# Shaping a minibinder for a DUF3298/DUF4163 protein

The starting design is a 67-residue minibinder with two helices joined by a loop, and its target is a bacterial DUF3298/DUF4163 domain-containing protein. All structures and binding outcomes here are computational predictions, and none has been measured.

Target sequence: MKKIALLLLILISISSCQKRTTPLTFKTETLKATTLGHCADGICPIIEIEKIKAFGREHFADTINNAVDQVLLNNLVIAPEEEPDIKTLDQALEHFISSYRVYKSDFPEAGTEYEINSTSQVSYNGAQLLSIKFENYTYWGGAHGYGSTTYLNFDKDAETSLNNEALFKDYTGFLKLAETQFRNQKKLSAEENINSTGFYFENDVFALPNAIGFTENEMVLVYNPYEIASYADGQTILKFKFSEVRDFLKLDL

Starting design: TKKELLFKLETIKGDLIQIYYPIKKNYRESLENFGVSTIYLSPEVVEEFKELIKEIEELIKKLKKED

Computed backbone of the complex, before any changes:
Amino acid sequence: MKKIALLLLILISISSCQKRTTPLTFKTETLKATTLGHCADGICPIIEIEKIKAFGREHFADTINNAVDQVLLNNLVIAPEEEPDIKTLDQALEHFISSYRVYKSDFPEAGTEYEINSTSQVSYNGAQLLSIKFENYTYWGGAHGYGSTTYLNFDKDAETSLNNEALFKDYTGFLKLAETQFRNQKKLSAEENINSTGFYFENDVFALPNAIGFTENEMVLVYNPYEIASYADGQTILKFKFSEVRDFLKLDL
Amino acid sequence: TKKELLFKLETIKGDLIQIYYPIKKNYRESLENFGVSTIYLSPEVVEEFKELIKEIEELIKKLKKED
């Protein structure tokens, strides 16, 4: 009896020491104007949001979900310093709806609804790095709306968000590679001023874009409209195979 | 007409917001991500766009009140 009880205690201890972490998983939640409060029977803007939601690894899932909500919030709140009472996505959506209703009341013949359209998806889920891609579109009146790409990156071991600076162990080396590819893609010689054909990099110096992310096989750099060129020029996109960039990055791809 | 003027002002405001917001967001994110700006515009020019939008908003308010 004592030997059997000791064996049972050892088995319980072994089971307790083997932590089984719930794997990180994702689902898409859909937010539409028709499913929001007063929009079922009223005048409403176009709201179509496909939001990634993370599950498992509770603290990391919360970190991811909060960052996702922050991207969406930042796309809806055009002047956050002047609208300090808007702190959640739900508050931003209610404000967006009421702003459109004022606009439509003032201009009932206006044919174009205000619009928020956003899709998000896991673009890369490696051993160490998680990348989430957003495609966003917003329209608040005017001649056209604004479309943009956003990436979020996460360290899966540290369970933290990564800003773009934190991606690199050799930033200067990568910057040279990226500039060479930009110049080749835009048919600029190495000696030409980077802005000679109408780009507007700060101080005539090549810089990386804000949108840096990862897909299954590529590192992707996206300059959104107005970042380095006019809206009419659209996005500028640079893509690199993992083999070209691996030695510049802190995390393994 | 007054209604046509108000619509034109709202249209201009929308266009300025579409320029200003991406530029300001890109500038802020560039500083957060890299410690340097990736866009041409200085912080002073960004603030001038913000002030321009506010002036248009105040003009819209005044025109609405005078009706």
């Amino acid at each position: 009896m004592k030997k059997i009880a000791l064996l049972l205690l050892i088995l319980i201890s072994i089971s307790s020491c083997q932590k089984r972490t719930t794997p990180l998983t994702f689902k898409t939640e859909t937010l539409k104007a028709t499913t929001l409060g007063h929009c079922a029977d009223g005048i409403c803007p176009i709201i179509e949001i496909e939001k990634i939601k993370a599950f498992g690894r509770e603290h990391f899932a919360d970190t991811i979900n909060n960052a996702v909500d922050q991207v969406l919030l930042n796309n809806l709140v055009i002047a956050p310093e002047e609208e300090p009472d808007i702190k959640t996505l739900d508050q931003a959506l209610e404000h967006f709806i009421s702003s459109y209703r004022v606009y439509k009341s003032d201009f009932p013949e206006a044919g174009t609804e205000y619009e928020i359209n956003s899709t998000s998806q896991v673009s890369y889920n490696g051993a160490q790095l998680l990348s989430i891609k957003f495609e966003n579109y917003t329209y608040w009146g005017g001649a056209h709306g604004y479309g943009s790409t956003t990436y979020l990156n996460f360290d899966k071991d540290a369970e933290t968000s990564l800003n773009n600076e934190a991606l690199f162990k050799d930033y200067t080396g990568f910057l040279k590679l990226a500039e060479t590819q930009f110049r080749n893609q835009k048919k600029l010689s190495a000696e030409e001023n980077i802005n000679s054909t109408g780009f507007y990099f700060e101080n005539d110096v090549f810089a990386l874009p804000n949108a840096i992310g990862f897909t299954e096989n590529e590192m992707v750099l996206v300059y959104n409209p107005y970042e380095i060129a006019s809206y009419a020029d659209g996005q500028t996109i640079l893509k690199f195979k993992f083999s070209e960039v691996r030695d510049f990055l802190k995390l393994d791809l | 007409t007054k209604k046509e003027l108000l619509f034109k002002l709202e249209t201009i405001k929308g266009d300025l917001i579409q320029i200003y917001y991406p530029i300001k967001k890109n500038y802020r994110e560039s500083l957060e991500n890299f410690g340097v700006s990736t866009i041409y515009l200085s912080p002073e020019v960004v603030e001038e766009f913000k002030e321009l939008i506010k002036e248009i908003e105040e003009l819209i308010k005044k025109l609405k009140k005078e009706d």

The binder's first helix does most of the work, running from target F107 past G142, I78 and Y226 to N210. At its far end, binder F34 rests among target N164, Y171 and L208. The loop then follows target A207, E227 and Y200, while the second helix adds salt bridges to target E82 and D106. Every replacement below is in the binder.

## Trial 1: Q18N/I39F

Q18, in the first helix, lies against target G145, and I39, in the loop, leans on target E227.

With Q18N/I39F, predicted affinity is higher, and both replacements carry forward. The shorter N18 only grazes target H144, G145, Y146 and Y226, while F39 keeps the E227 contact. Binder I17 and Y20 gain contacts with target W140 and I78, so the benefit may come from a better-seated helix.

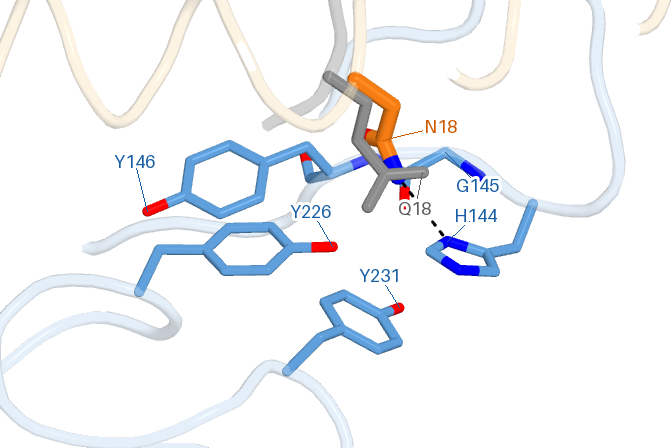
Q18N near target H144, G145, Y146 and Y226, with the old side chain in gray, the new one in orange and target residues in blue. Throughout, dashed lines are the polar contacts of just the one model drawn; the discussion ignores those that don't recur across predictions.

## Trial 2: Y20F/F34E

Y20 touches target I78, and F34 nestles among target N164, Y171, L208 and P209.

Y20F/F34E is a poorer predicted binder and is dropped. F20 hardly reaches I78, and E34 finds no lasting partner. The pose shifts, costing binder K24 its salt bridge to target E81. A charged carboxylate probably suits this largely nonpolar pocket badly, though Y20F may contribute.

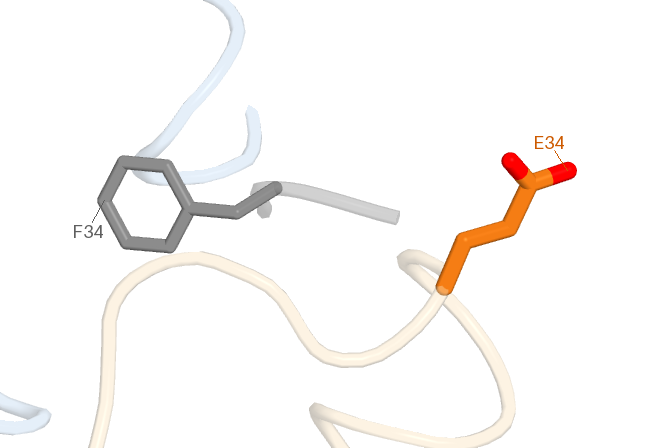
F34E, with the old binder overlaid on the new pose and no target residue near enough to draw.

## Trial 3: F39Y/K50R

F39 rests on target E227, while K50, in the second helix, forms a salt bridge with target E82.

F39Y/K50R is predicted to be neutral, so the best design so far stands. Y39 adds hydrogen bonds to target N210 and E227, plus a backbone bond to E202, and R50 preserves the salt bridge. The new bonds may merely repay the cost of taking polar groups out of water.

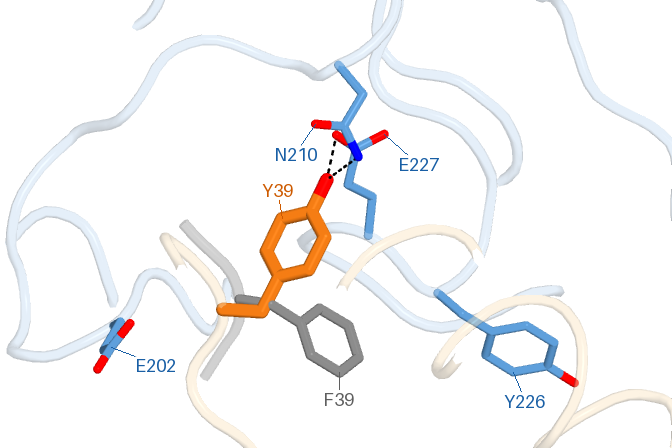
F39Y beside target E202, N210, Y226 and E227.

## Trial 4: F34Y

F34Y adds a hydroxyl to the ring that sits among target N164, Y171, L208 and P209.

This replacement is expected to help, and it is kept. Y34 still contacts N164, Y171 and L208, and now hydrogen-bonds to N164 and the backbone of P209. Tyrosine seems to satisfy both sides of the pocket's character, with a ring for its nonpolar walls and a hydroxyl for its polar groups.

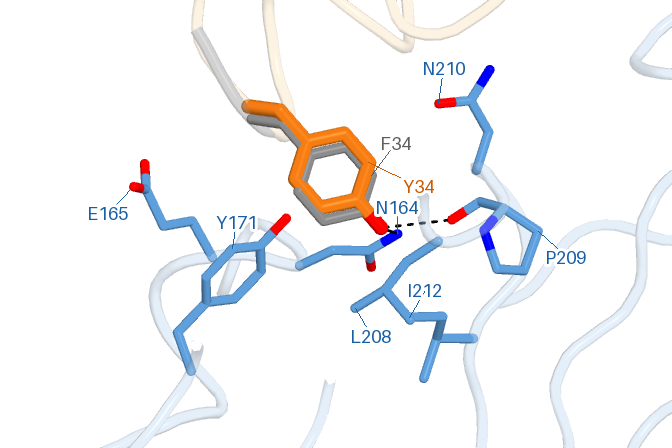
F34Y among target N164, Y171, L208 and P209.

## Trial 5: K25A/R28L

Both helix residues lie at the edge of the interface. K25 brushes target N74, N75 and T150, and R28 just reaches N74.

Predicted binding is about the same with K25A/R28L, and the pair is set aside. Neither new residue holds a contact. Binder I17 leaves target W140, while binder K50 gains a salt bridge to target E81. The two long, charged side chains apparently contribute little here.

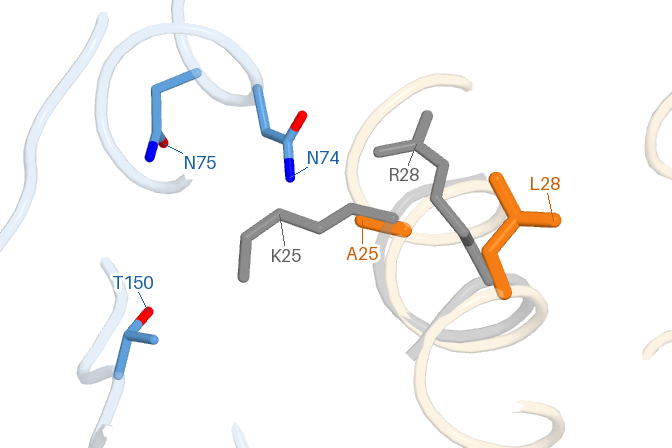
K25A and R28L near target N74, N75 and T150.

## Trial 6: Y21W/T38N/F39N

Y21 lies against target V77, I78 and W140 and hydrogen-bonds to the backbone from V77 to A79. T38 touches target A207 and shares a backbone hydrogen bond with E202, while F39 leans on E227.

Y21W/T38N/F39N gives stronger predicted binding and becomes the best design so far. W21 trades the tyrosine's hydrogen bonds for contacts with target N75, I78 and Y146. N38 keeps the E202 bond and adds bonds to E227 and the L208 backbone. N39 meets Y200 and bonds to the E227 backbone. These compact amides plausibly stitch the loop to the target, but the trial cannot apportion the credit.

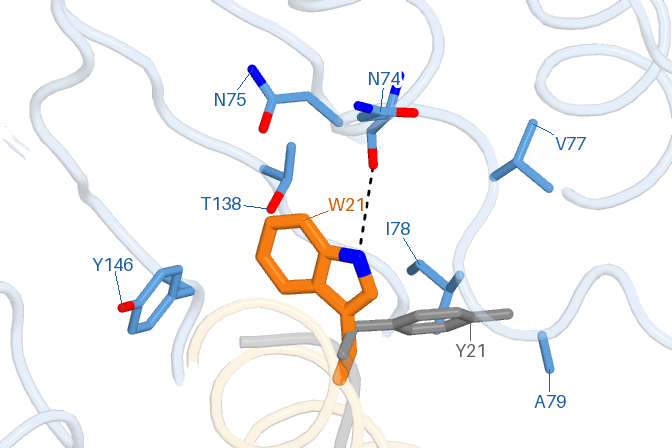
Y21W near target N75, V77, I78, A79 and Y146.

## Trial 7: N26I/Y40S

N26 touches target E227 and hydrogen-bonds through its backbone to N210. Y40 lies against target Y200 and E202, making backbone hydrogen bonds to both.

Predicted affinity rises with N26I/Y40S, and both are retained. I26 preserves the old contacts and adds target Y226, which binder I23 now touches too. S40 keeps the backbone pairing with Y200 and adds a side-chain bond to that residue's backbone. Nonpolar cover for the Y226 ring, the serine's short-range bond, or both could explain the gain.

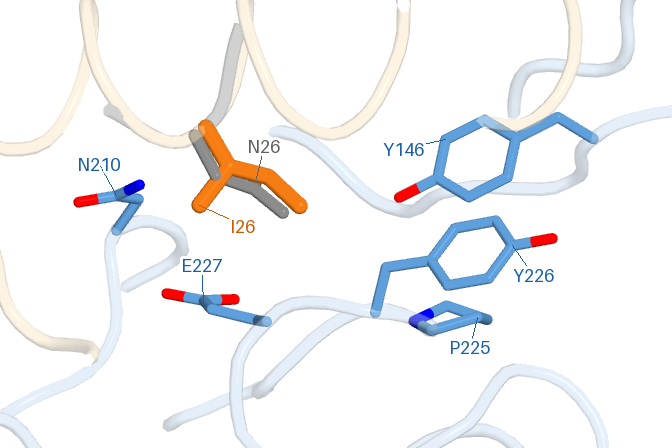
N26I beside target N210, Y226 and E227.

## Trial 8: F7Y/Y34Q

F7 rests on target F107. Y34 fills the pocket of target N164, Y171, L208 and P209, hydrogen-bonding to N164 and P209.

F7Y/Y34Q is predicted to be deleterious and is discarded. Y7 keeps F107 and adds A110, but Q34 manages only a bond to the L208 backbone. Neighboring binder residues E32 and N33 lose hydrogen bonds to target N163 through E165. As with glutamate in trial 2, losing the ring is the likelier cause.

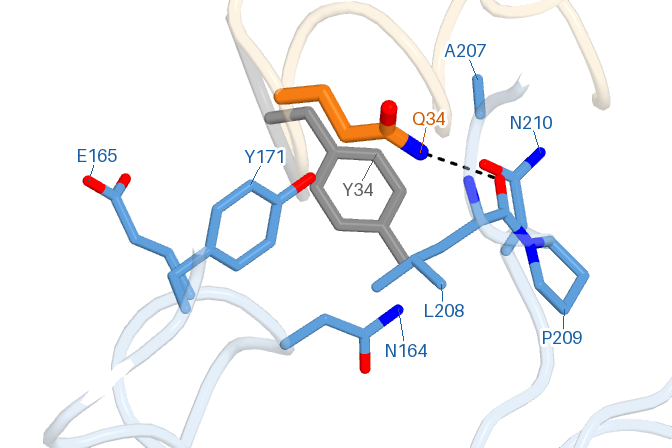
Y34Q among target N164, Y171, L208 and P209.

## Trial 9: S37Q/L41R

In the loop, S37 makes only glancing contact with target E202, and L41 sits against target Y200.

Predicted binding is weaker with S37Q/L41R, so neither is kept. Q37 remains peripheral, and R41 both touches and hydrogen-bonds to Y200. However, binder N38 loses its bonds to target E202 and E227, suggesting that the new contact comes at the expense of the loop's fit.

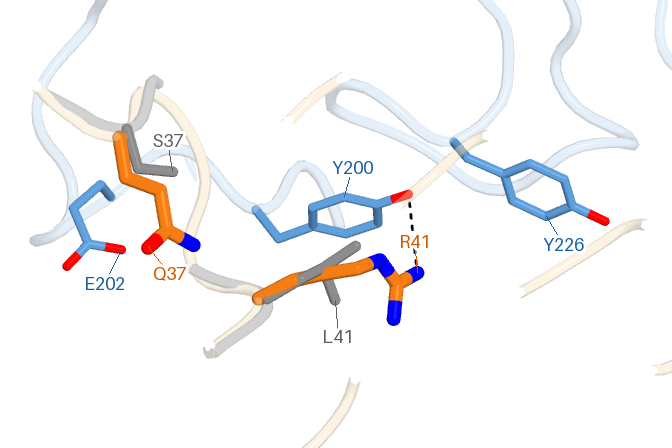
L41R and S37Q near target Y200, E202 and Y226.

## Trial 10: K3R/K24P/S40D

K3 skims target D106, F107 and P108. K24 forms a salt bridge with target E81, and S40 hydrogen-bonds to the backbone of target Y200.

Predicted affinity is far lower for K3R/K24P/S40D, and all are dropped. The complex cannot be modelled reliably, so there are no new contacts to interpret. Proline is a natural suspect, since it disrupts helices and cannot make the salt bridge. Aspartate at 40 could also be repelled by the acidic target surface nearby.

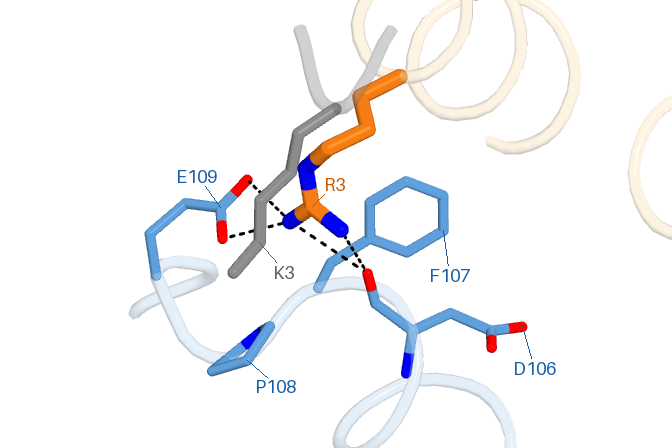
K3R with target D106, F107, P108 and E109.

## Trial 11: L6I/E10V/L41Q

L6 and E10 both lie against target F107, while L41 contacts target Y200.

L6I/E10V/L41Q is expected to hurt, and the best design so far stays. I6 and V10 retain F107, with V10 also reaching Y103. Q41 keeps Y200 and bonds to the Y226 backbone, but binder N38 loses its bonds to target L208 and E227. A polar residue at 41 may again unsettle the loop, although the two β-branched replacements could also destabilize the helix.

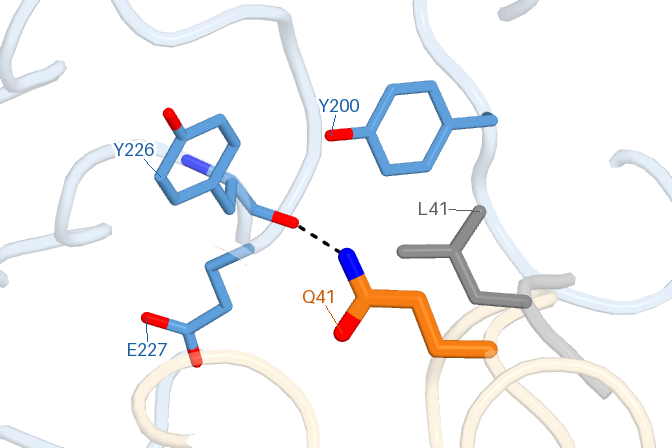
L41Q beside target Y200, Y226 and E227.

## Trial 12: N39F

N39 touches target Y200 and hydrogen-bonds to the backbone of E227. N39F restores the phenylalanine present before trial 6.

The result is a poorer predicted binder, so asparagine stays. F39 contacts target Y223, E227 and I228 but gives up the hydrogen bond, and binder N38 loses its bonds to L208 and E227. Phenylalanine was acceptable in the earlier loop, but in this one its bulk seems to disturb a network that asparagine supports.

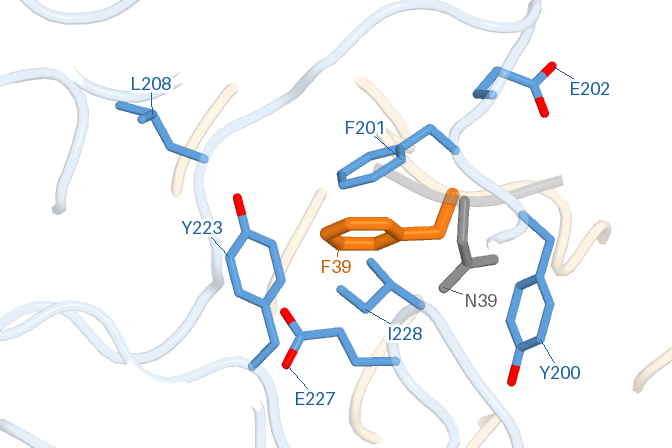
N39F among target Y200, Y223, E227 and I228.

## Trial 13: S37P/L41I

S37 sits at the fringe of target E202, and L41 rests on target Y200.

S37P/L41I is predicted to be beneficial and is carried forward. P37 and I41 make much the same contacts as their predecessors, and binder I19 regains target Y226. The contacts explain little of the gain. Proline and β-branched isoleucine both restrict backbone motion, so they may hold the loop nearer its bound shape.

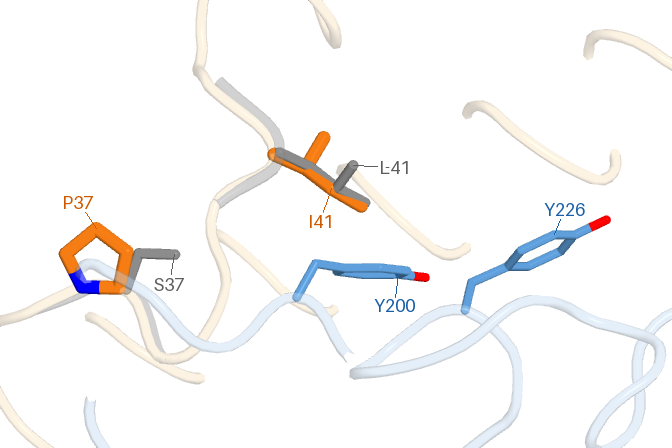
L41I and S37P, shown with target Y200 and Y226.

## Trial 14: E29D/N38S

E29 touches target N210. N38 pairs its backbone with target E202 and hydrogen-bonds to E227 and the L208 backbone.

With E29D/N38S, predicted affinity falls, and the pair is dropped. D29 still reaches N210, but S38 only brushes E202. Binder N39 switches to E202, leaving Y200 and E227, and binder S40 loses its backbone pairing with Y200. Serine is probably too short to anchor the loop as asparagine does.

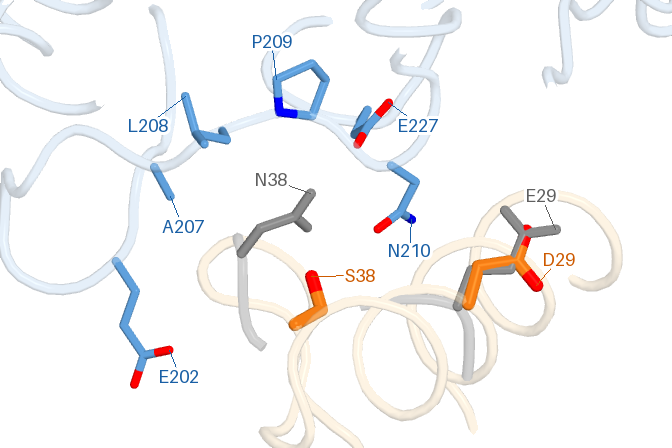
N38S and E29D near target E202, L208, N210 and E227.

## Trial 15: W21I/K25Y/N38F

W21 now lies against target I78 and W140, and K25 grazes target N74, N75, I78 and T150. N38 holds its bonds to target E202, L208 and E227.

Predicted binding is much weaker for W21I/K25Y/N38F, and none is kept. I21 retains both partners, and Y25 meets N74. F38 contacts Y171 and L208 but makes none of the asparagine's hydrogen bonds. Binder K24 loses its salt bridge to target E81, and binder I26 its bond to target N210. The lost loop anchor is a plausible cause, though the helix replacements may share the blame.

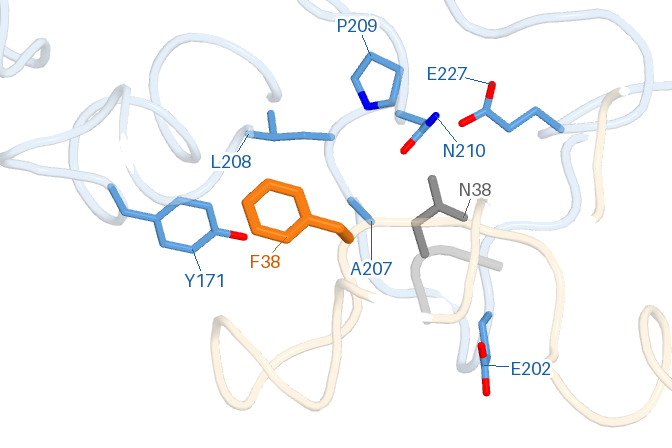
N38F among target Y171, E202, L208 and E227.

## Trial 16: W21K

W21K places a flexible, charged side chain where tryptophan meets target I78 and W140.

Predicted affinity is essentially unchanged, and W21 stays. K21 runs alongside target N75 and I78 and hydrogen-bonds to the backbone of N74 and V77. These bonds may offset the lost ring, suggesting that this position accepts quite different chemistries.

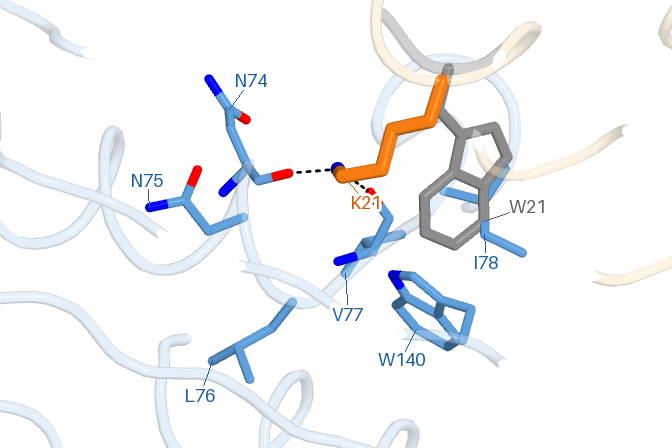
W21K near target N74, N75, V77, I78 and W140.

## The final design

The best design overall comes from trial 13 and is a far better predicted binder than the start. It carries Q18N/Y21W/N26I/F34Y/S37P/T38N/I39N/Y40S/L41I.

Final design: TKKELLFKLETIKGDLINIYWPIKKIYRESLENYGVPNNSISPEVVEEFKELIKEIEELIKKLKKED

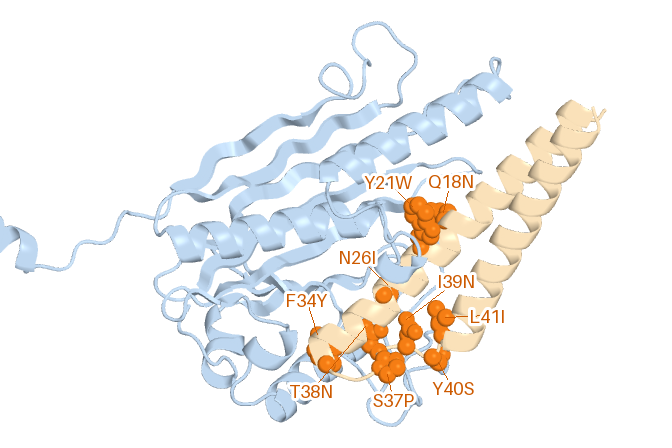
The whole final complex, with the target in pale blue, the binder in pale orange and side chains that differ from the start as orange spheres.

## What this target wants

The predictions favor an unbroken first helix with an aromatic anchor at binder position 34. Tyrosine is preferred there, contacting target Y171 and L208 while hydrogen-bonding to N164 and P209. Along the helix, the best design covers target F107 with L6 and F7, and target Y226 with I19, P22, I23 and I26. Binder lysines 24, 50 and 64 meet target E81, E82 and D106. Position 21 takes tryptophan or lysine about equally well, and positions 25 and 28 appear tolerant of losing their charges.

In the loop, the predictions favor compact hydrogen-bonding residues, N38, N39 and S40, facing target Y200, E202, L208 and E227, flanked by P37 and a nonpolar I41. Single replacements support Y34 and N39 directly, while the other preferences rest on combined changes.

The predictions argue against losing the ring at 34, putting phenylalanine at 38 or 39 in this loop, or shortening 38 to serine. Long polar side chains at 41 and proline at 24 also look risky. Above all, they favor keeping the loop's hydrogen-bond network intact, since new contacts gained at its expense repeatedly come with weaker predicted binding.